# Shaping a nanobody against an aspartate carbamoyltransferase regulatory chain

The target is the regulatory chain of aspartate carbamoyltransferase, UniProt Q9YBD5.

Target sequence: MEGEGLLVRKIRSGVVIDHIPPGRAFTMLKALGLLPPRGYRWRIAVVINAESSKLGRKDILKIEGYKPRQRDLEVLGIIAPGATFNVIEDYKVVEKVKLKLPEESQGVLRCPNPTCITRKEREKAVSKMVLVSQDPPAYRCVYCGTTVMGDEIHDLISP

Starting nanobody (VHH): EVQLVESGGGVVQPGGSLRLSCAASGFGFSQFGMSWVRQAPGKGPEWVSSIYSNSGRTLYADSVKGRFTISRDNSKNTLYLQMNSLRPEDTALYYCAKDFFSIEHHDWSSQGTLVTVSS

Predicted complex (target, then binder):
């Protein structure tokens, strides 16, 4: 049966994100703006530390009725490259996307350098970060050259 | 709901030390980079220090580098600022923020804790 690997019932419409590295499901909810109290408008199921043939262990995130934006794919790709993003309509997967690190991030990843022009509100400069390494993930600011890597990148996602 | 409660402020002589605490509740503290921001009387807010959620790596404003130390204890949901070699220009209301960068989007900001450095 299609649901054999699923720990929760199928949803009629929305998003299922599978193969999330363990410990990153809540980071995804934070980055999408779906933690309480705002997240209470959504029916959300989170499975933590499930068995995975692909990863050994995984998290799973199901969000009923959620309609993804292009920014959402970028954000989720930064957090869990390699995870599977499934769009569900009428109880069926109508689109499946393998999440990946974006080559560029404009306005989504912020530069941590306190003296960067993008940190000065008066300058109104939009951050632009470019991917310089896949493993470990690393981005470099185009304005000041600051490089950020690994899990620190998750703190830099704009709300 | 989300709360940040600062404490540890007070009046101290120049050269003295204070340790500020920020007790956090109502959110997943360990998931957030945190910062300290201060506001002196009649001035705009000034970023002081930040700490990453995962690595614990820290950043400081030039004005406090070498004198202040930010730290966190995820088991107690608490952020700290150890302030040494205090100067009169450190006099300000100090706030913690649930964001690596600043308090500009602090929708339910705390009252802060007042630090006064004077002889």
């Amino acid at each position: 049966m299609e649901g054999e690997g699923l720990l929760v019932r199928k949803i009629r419409s929305g998003v299922v994100i599978d193969h999330i590295p363990p410990g990153r499901a809540f980071t995804m909810l934070k980055a999408l703006g779906l933690l309480p109290p705002r997240g209470y408008r959504w029916r959300i199921a989170v499975v933590i530390n499930a068995e995975s043939s692909k990863l050994g262990r995984k998290d799973i995130l199901k969000i009923e009725g959620y309609k993804p934006r292009q920014r959402d794919l970028e954000v989720l790709g930064i957090i869990a490259p390699g995870a599977t993003f499934n769009v569900i309509e009428d109880y069926k997967v109508v689109e499946k996307v393998k999440l990946k690190l974006p080559e560029e991030s404009q306005g989504v990843l912020r530069c941590p350098n306190p003296t960067c022009i993008t940190r000065k509100e008066r300058e109104k400069a939009v951050s632009k970060m470019v991917l310089v390494s896949q493993d470990p993930p690393a981005y470099r600011c185009v304005y000041c050259g600051t490089t950020v890597m690994g899990d620190e990148i998750h703190d830099l996602i704009s709300p | 709901e989300v709360q940040l409660v600062e404490s540890g402020g007070g009046v101290v002589q120049p050269g003295g030390s204070l340790r500020l605490s920020c007790a956090a509740s109502g959110f997943g503290f360990s998931q957030f980079g945190m910062s300290w921001v201060r506001q002196a009387p009649g001035k705009g807010p000034e970023w002081v220090s930040s700490i990453y959620s995962n690595s614990g790596r820290t950043l400081y404003a030039d004005s406090v580098k070498g004198r202040f130390t930010i730290s966190r204890d995820n088991s107690k949901n608490t952020l700290y600022l150890q302030m040494n070699s205090l100067r009169p220009e450190d006099t300000a209301l100090y706030y913690c923020a649930k964001d690596f960068f600043s308090i500009e989007h602090h929708d339910w900001s705390s009252q802060g804790t007042l630090v006064t450095v004077s002889s």

The site combines helical target residues, including Lys30, Arg119, Glu152, Asp155 and Leu156, with loop residues such as Leu35, Arg110 and Pro112. Numbering runs sequentially along each chain and follows no antibody scheme.

All structures and outcomes here are computed predictions, untested by experiment. Each round mutates the template, meaning the best binder so far.

## Round 1

Problem: How do p.Phe100Asn and p.Phe101Asp alter the way the binder recognises the target?

Solution: Predicted recognition worsens greatly. In the template, both rings lie against target Pro112 and Leu156, and Phe101 also meets target Arg110, Cys111 and Arg119. The variant cannot be placed reliably, probably because small polar side chains cover this partly hydrophobic patch poorly.

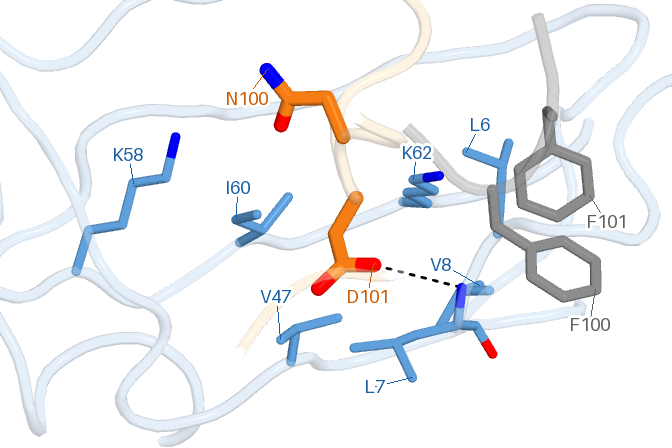
Overlaid binders show p.Phe100Asn and p.Phe101Asp near target Leu6, Val8 and Ile60, with old side chains gray, new ones orange and target residues blue. Only one of the repeated predictions is pictured each time, with dashes for its possible hydrogen bonds; some don't hold up in repeat predictions, and the text doesn't count them.

## Round 2

Problem: If we introduce p.Phe32Ala, p.Asn54Val and p.Ser55Arg, should we expect the binder to improve?

Solution: No, expect a steep decline. Template Phe32 rests on target Lys30 and Leu35, while Asn54 and Ser55 hydrogen-bond to the target's Asp151 backbone and Glu152, respectively. All three side chains lose the groups responsible, and no dependable binding arrangement emerges. Their separate effects are unknown.

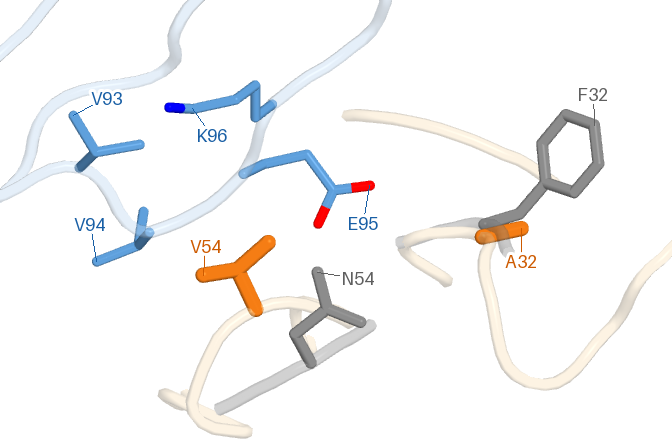
Overlaid binders show p.Asn54Val and p.Phe32Ala near target Val93 through Lys96.

## Round 3

Problem: Is the variant with p.Gln31Ser, p.Phe32Trp and p.Arg57Asn predicted to bind better, worse or the same as the template?

Solution: Far worse, by prediction. Template Gln31 hydrogen-bonds to target Thr27, Phe32 covers target Lys30 and Leu35, and Arg57 forms a salt bridge with target Glu152. The variant's placement is uncertain; shorter reach, added bulk and lost charge could each contribute.

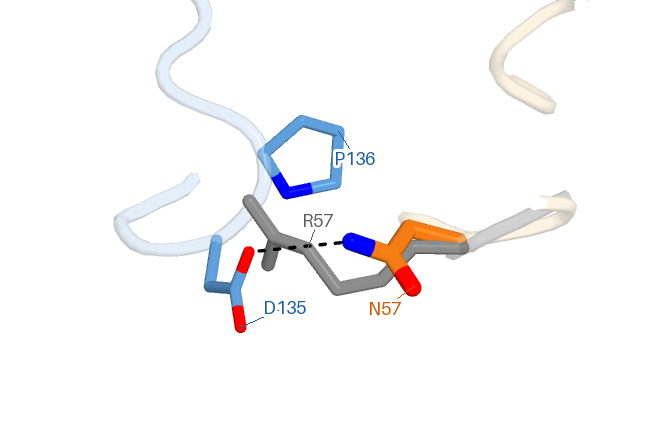
Overlaid binders show p.Arg57Asn near target Asp135 and Pro136.

## Round 4

Problem: Do p.Phe32Asp, p.Leu59Met and p.Ile103Trp strengthen predicted binding?

Solution: Yes, predicted binding strengthens, and all three enter the template. Binder Asp32 trades ring packing for a salt bridge with target Lys30. Flexible Met59 settles against target Pro112, which leucine only grazes. Trp103 brushes target Pro114 and Arg119, whereas isoleucine has no lasting partner.

Elsewhere, binder Phe100 gains a backbone hydrogen bond to target Arg119, and binder Glu104 escapes the like charge of target Glu121. Better charge matching and packing plausibly help, but the credit belongs to the group.

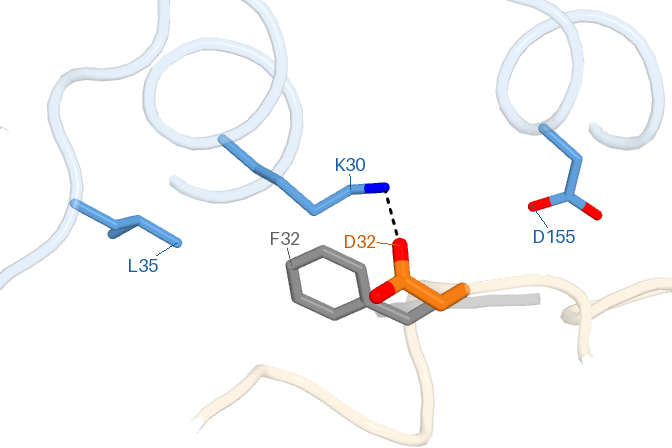
The p.Phe32Asp mutation appears with target Lys30, Leu35 and Asp155.

## Round 5

Problem: How do p.Asp32Phe, p.Met59Leu and p.Phe100Tyr alter recognition?

Solution: Modelled recognition worsens sharply, with no trustworthy placement. Two reversions remove the template's bridge to target Lys30 and its methionine against target Pro112. Tyrosine adds a hydroxyl to a ring nestled among target Pro112, Asp155 and Leu156. Because the starting binder docks with Phe32 and Leu59, the hydroxyl is a suspect, though it is not tested alone.

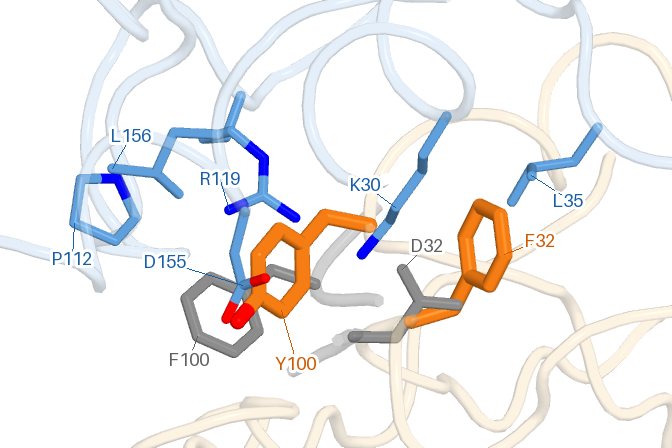
The p.Phe100Tyr and p.Asp32Phe mutations appear with target Lys30, Pro112, Asp155 and Leu156.

## Round 6

Problem: If we introduce p.Gly33Arg and p.Glu104Asp, should we expect improvement?

Solution: No, expect a large decline. Template Gly33 makes a backbone hydrogen bond to target Asp155, and Glu104 bridges to target Arg110 and Arg119. The variant finds no convincing fit. Arginine may crowd the close backbone approach, or the shorter aspartate may fall short of its partners.

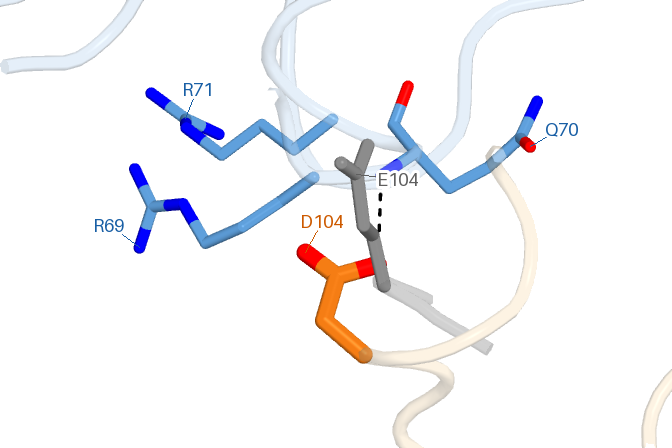
Overlaid binders show p.Glu104Asp near target Arg69, Gln70 and Arg71.

## Round 7

Problem: Is the variant with p.Gly33Asn and p.Tyr52Ile better, worse or the same as the template?

Solution: It is predicted to be much worse. Template Gly33 and Tyr52 both meet target Asp155, and the tyrosine also lies on target Val148 and Glu152. The new contacts cannot be assigned with confidence. Enlarging glycine or replacing a flat ring with a branched chain could spoil the fit.

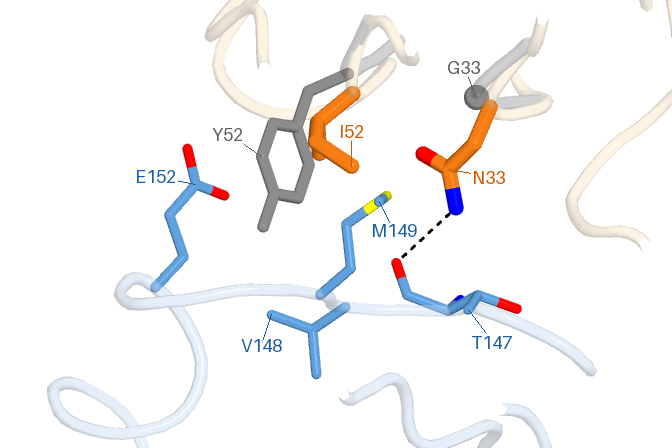
Overlaid binders show p.Tyr52Ile and p.Gly33Asn near target Thr147, Val148, Met149 and Glu152.

## Round 8

Problem: Does p.Phe101Val strengthen predicted binding?

Solution: No, predicted binding gets far weaker, and the binder's position becomes uncertain. Template Phe101 spans target Arg110, Arg119 and Leu156. Valine is also hydrophobic, so this single mutation suggests that the ring's size and flat face matter.

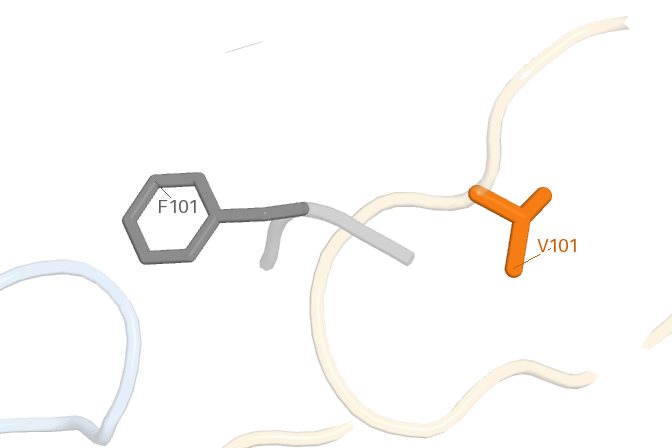
Overlaid binders show p.Phe101Val, with no target residue close enough to draw.

## Round 9

Problem: How do p.Gln31Met and p.Gly33Ala alter recognition?

Solution: Predicted recognition improves, and the template takes both mutations. Binder Gln31 touches target Lys30 and makes a backbone hydrogen bond there; Met31 instead packs against target Phe26 and Lys30. Binder Ala33 nestles against target Asp155, replacing glycine's backbone hydrogen bond. Added packing seems to outweigh the lost bonds, although neither mutation is isolated.

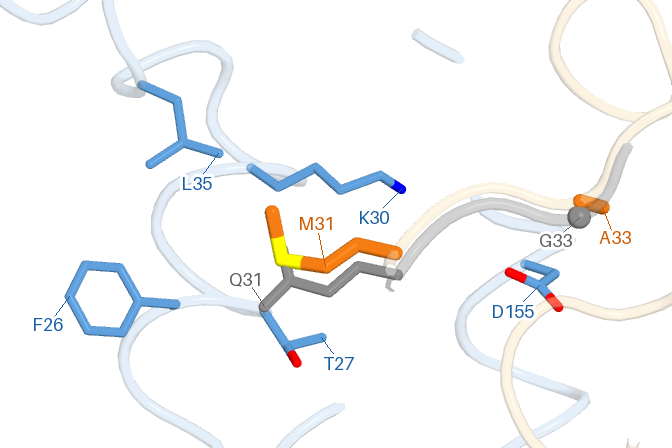
The p.Gln31Met and p.Gly33Ala mutations appear with target Phe26, Lys30 and Asp155.

## Round 10

Problem: If we introduce p.Gly28Gln, should we expect improvement?

Solution: No, expect no meaningful change. Neither glycine nor glutamine holds a persistent contact with the target, so the polar side chain probably stays in solvent. The template keeps Gly28.

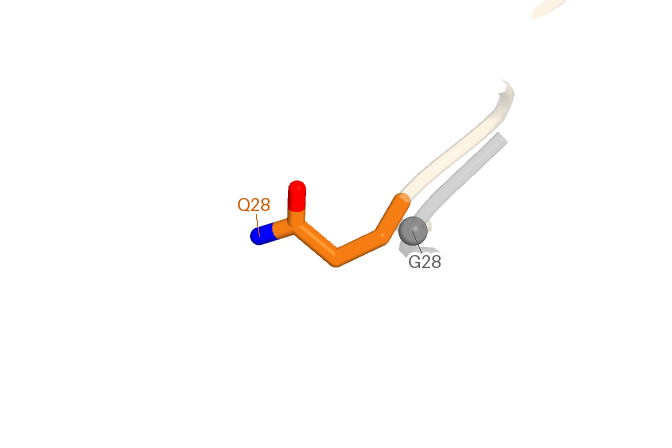
The p.Gly28Gln mutation appears with no target residue close enough to draw.

## Round 11

Problem: Is the p.Phe101Gln variant better, worse or the same as the template?

Solution: Far worse, in the model. Phenylalanine contacts target Arg110, Arg119 and Leu156, but glutamine only skims Arg119. Binder Met59 also loses target Pro112. New polar contacts, from binder Asp99 to target Arg110 and binder Ser102 to target Glu121, apparently cannot replace the ring's broad packing.

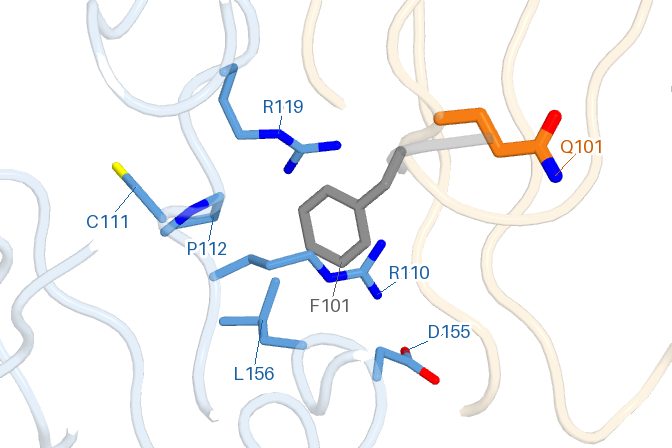
The p.Phe101Gln mutation appears with target Arg110, Arg119 and Leu156.

## Round 12

Problem: Does p.Gly28Trp strengthen predicted binding?

Solution: Yes, predicted binding strengthens slightly, and Trp28 joins the template. Where glycine has no stable partner, tryptophan leans on target Leu35 and hydrogen-bonds to the backbone of target Pro36. Its large ring with an NH donor probably suits this loop better than glutamine does.

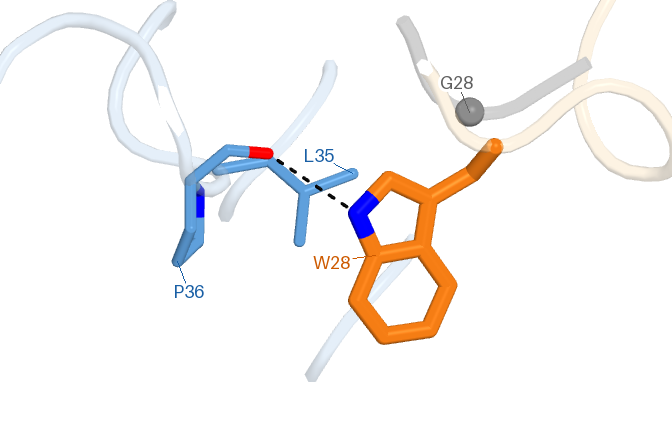
The p.Gly28Trp mutation appears with target Leu35 and Pro36.

## Round 13

Problem: How does p.Trp103Asp alter recognition?

Solution: Predicted recognition worsens greatly. Both residues merely graze target Arg119, so their direct contacts do not explain the result. Nearby, binder Phe100, Phe101 and Glu104 lose target Pro112, Leu156 and Arg110, respectively, although other contacts form. Tryptophan may support the shape of the binder's loop.

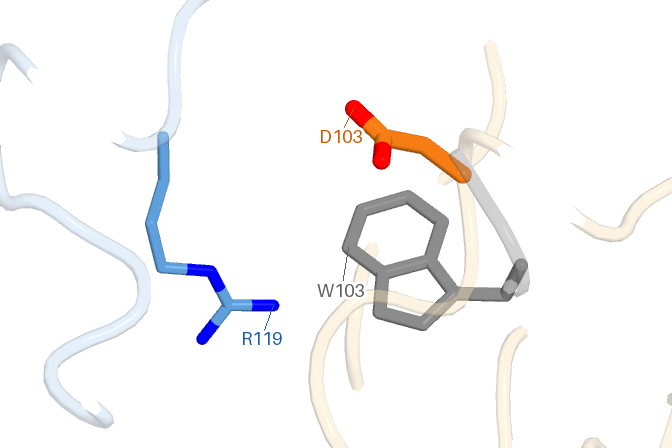
The p.Trp103Asp mutation appears with target Arg119.

## Round 14

Problem: If we introduce p.Ser53Ala and p.Ser55Arg, should we expect improvement?

Solution: No, expect a decline. Binder Ala53 keeps the backbone hydrogen bond to target Asp155 but lacks the one from serine's hydroxyl. Binder Ser55 hydrogen-bonds to target Glu152, whereas Arg55 finds no steady partner despite its complementary charge. Small hydroxyl groups seem better suited here, though the two effects cannot be separated.

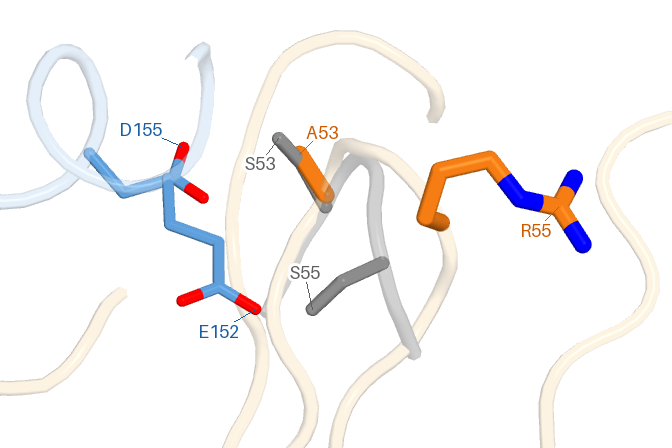
The p.Ser53Ala and p.Ser55Arg mutations appear with target Glu152 and Asp155.

## What the target wants

The best design is the round 12 template, which ranks far above the start and has a confidently predicted interface. It carries p.Gly28Trp, p.Gln31Met, p.Phe32Asp, p.Gly33Ala, p.Leu59Met and p.Ile103Trp.

Final sequence: EVQLVESGGGVVQPGGSLRLSCAASGFWFSMDAMSWVRQAPGKGPEWVSSIYSNSGRTMYADSVKGRFTISRDNSKNTLYLQMNSLRPEDTALYYCAKDFFSWEHHDWSSQGTLVTVSS

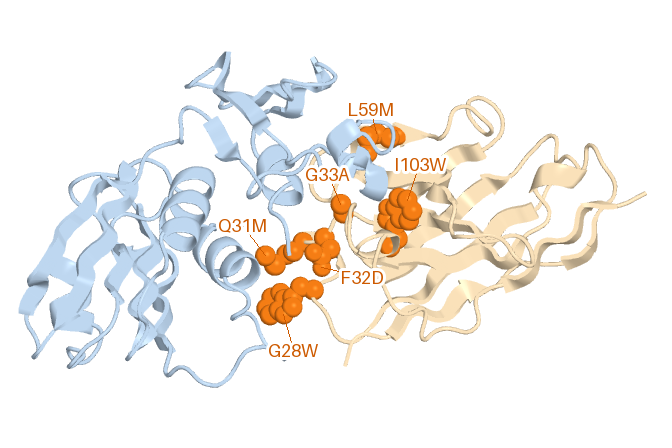
The whole final complex shows the target in pale blue and the binder in pale orange, with side chains that differ from the start as orange spheres.

The predictions favor an aromatic binder loop, with Phe100 and Phe101 covering the target around Arg110, Pro112, Arg119 and Leu156, and binder Trp103 alongside. Single mutations give the clearest support to Phe101 and Trp103, and show a slight benefit from Trp28.

On less direct evidence, they favor binder Asp32 opposite target Lys30, Arg57 opposite target Glu152, and Glu104 opposite target Arg110 and Arg119. The target's acidic helix suits a small residue at binder position 33, a ring at 52 and serines at 53 and 55. Methionines at binder positions 31 and 59 add packing.

The predictions argue against removing the rings at binder positions 101 and 103. Grouped mutations also counsel caution about replacing Phe100, going beyond alanine's size at 33, or placing arginine at 55 merely because the target nearby is acidic.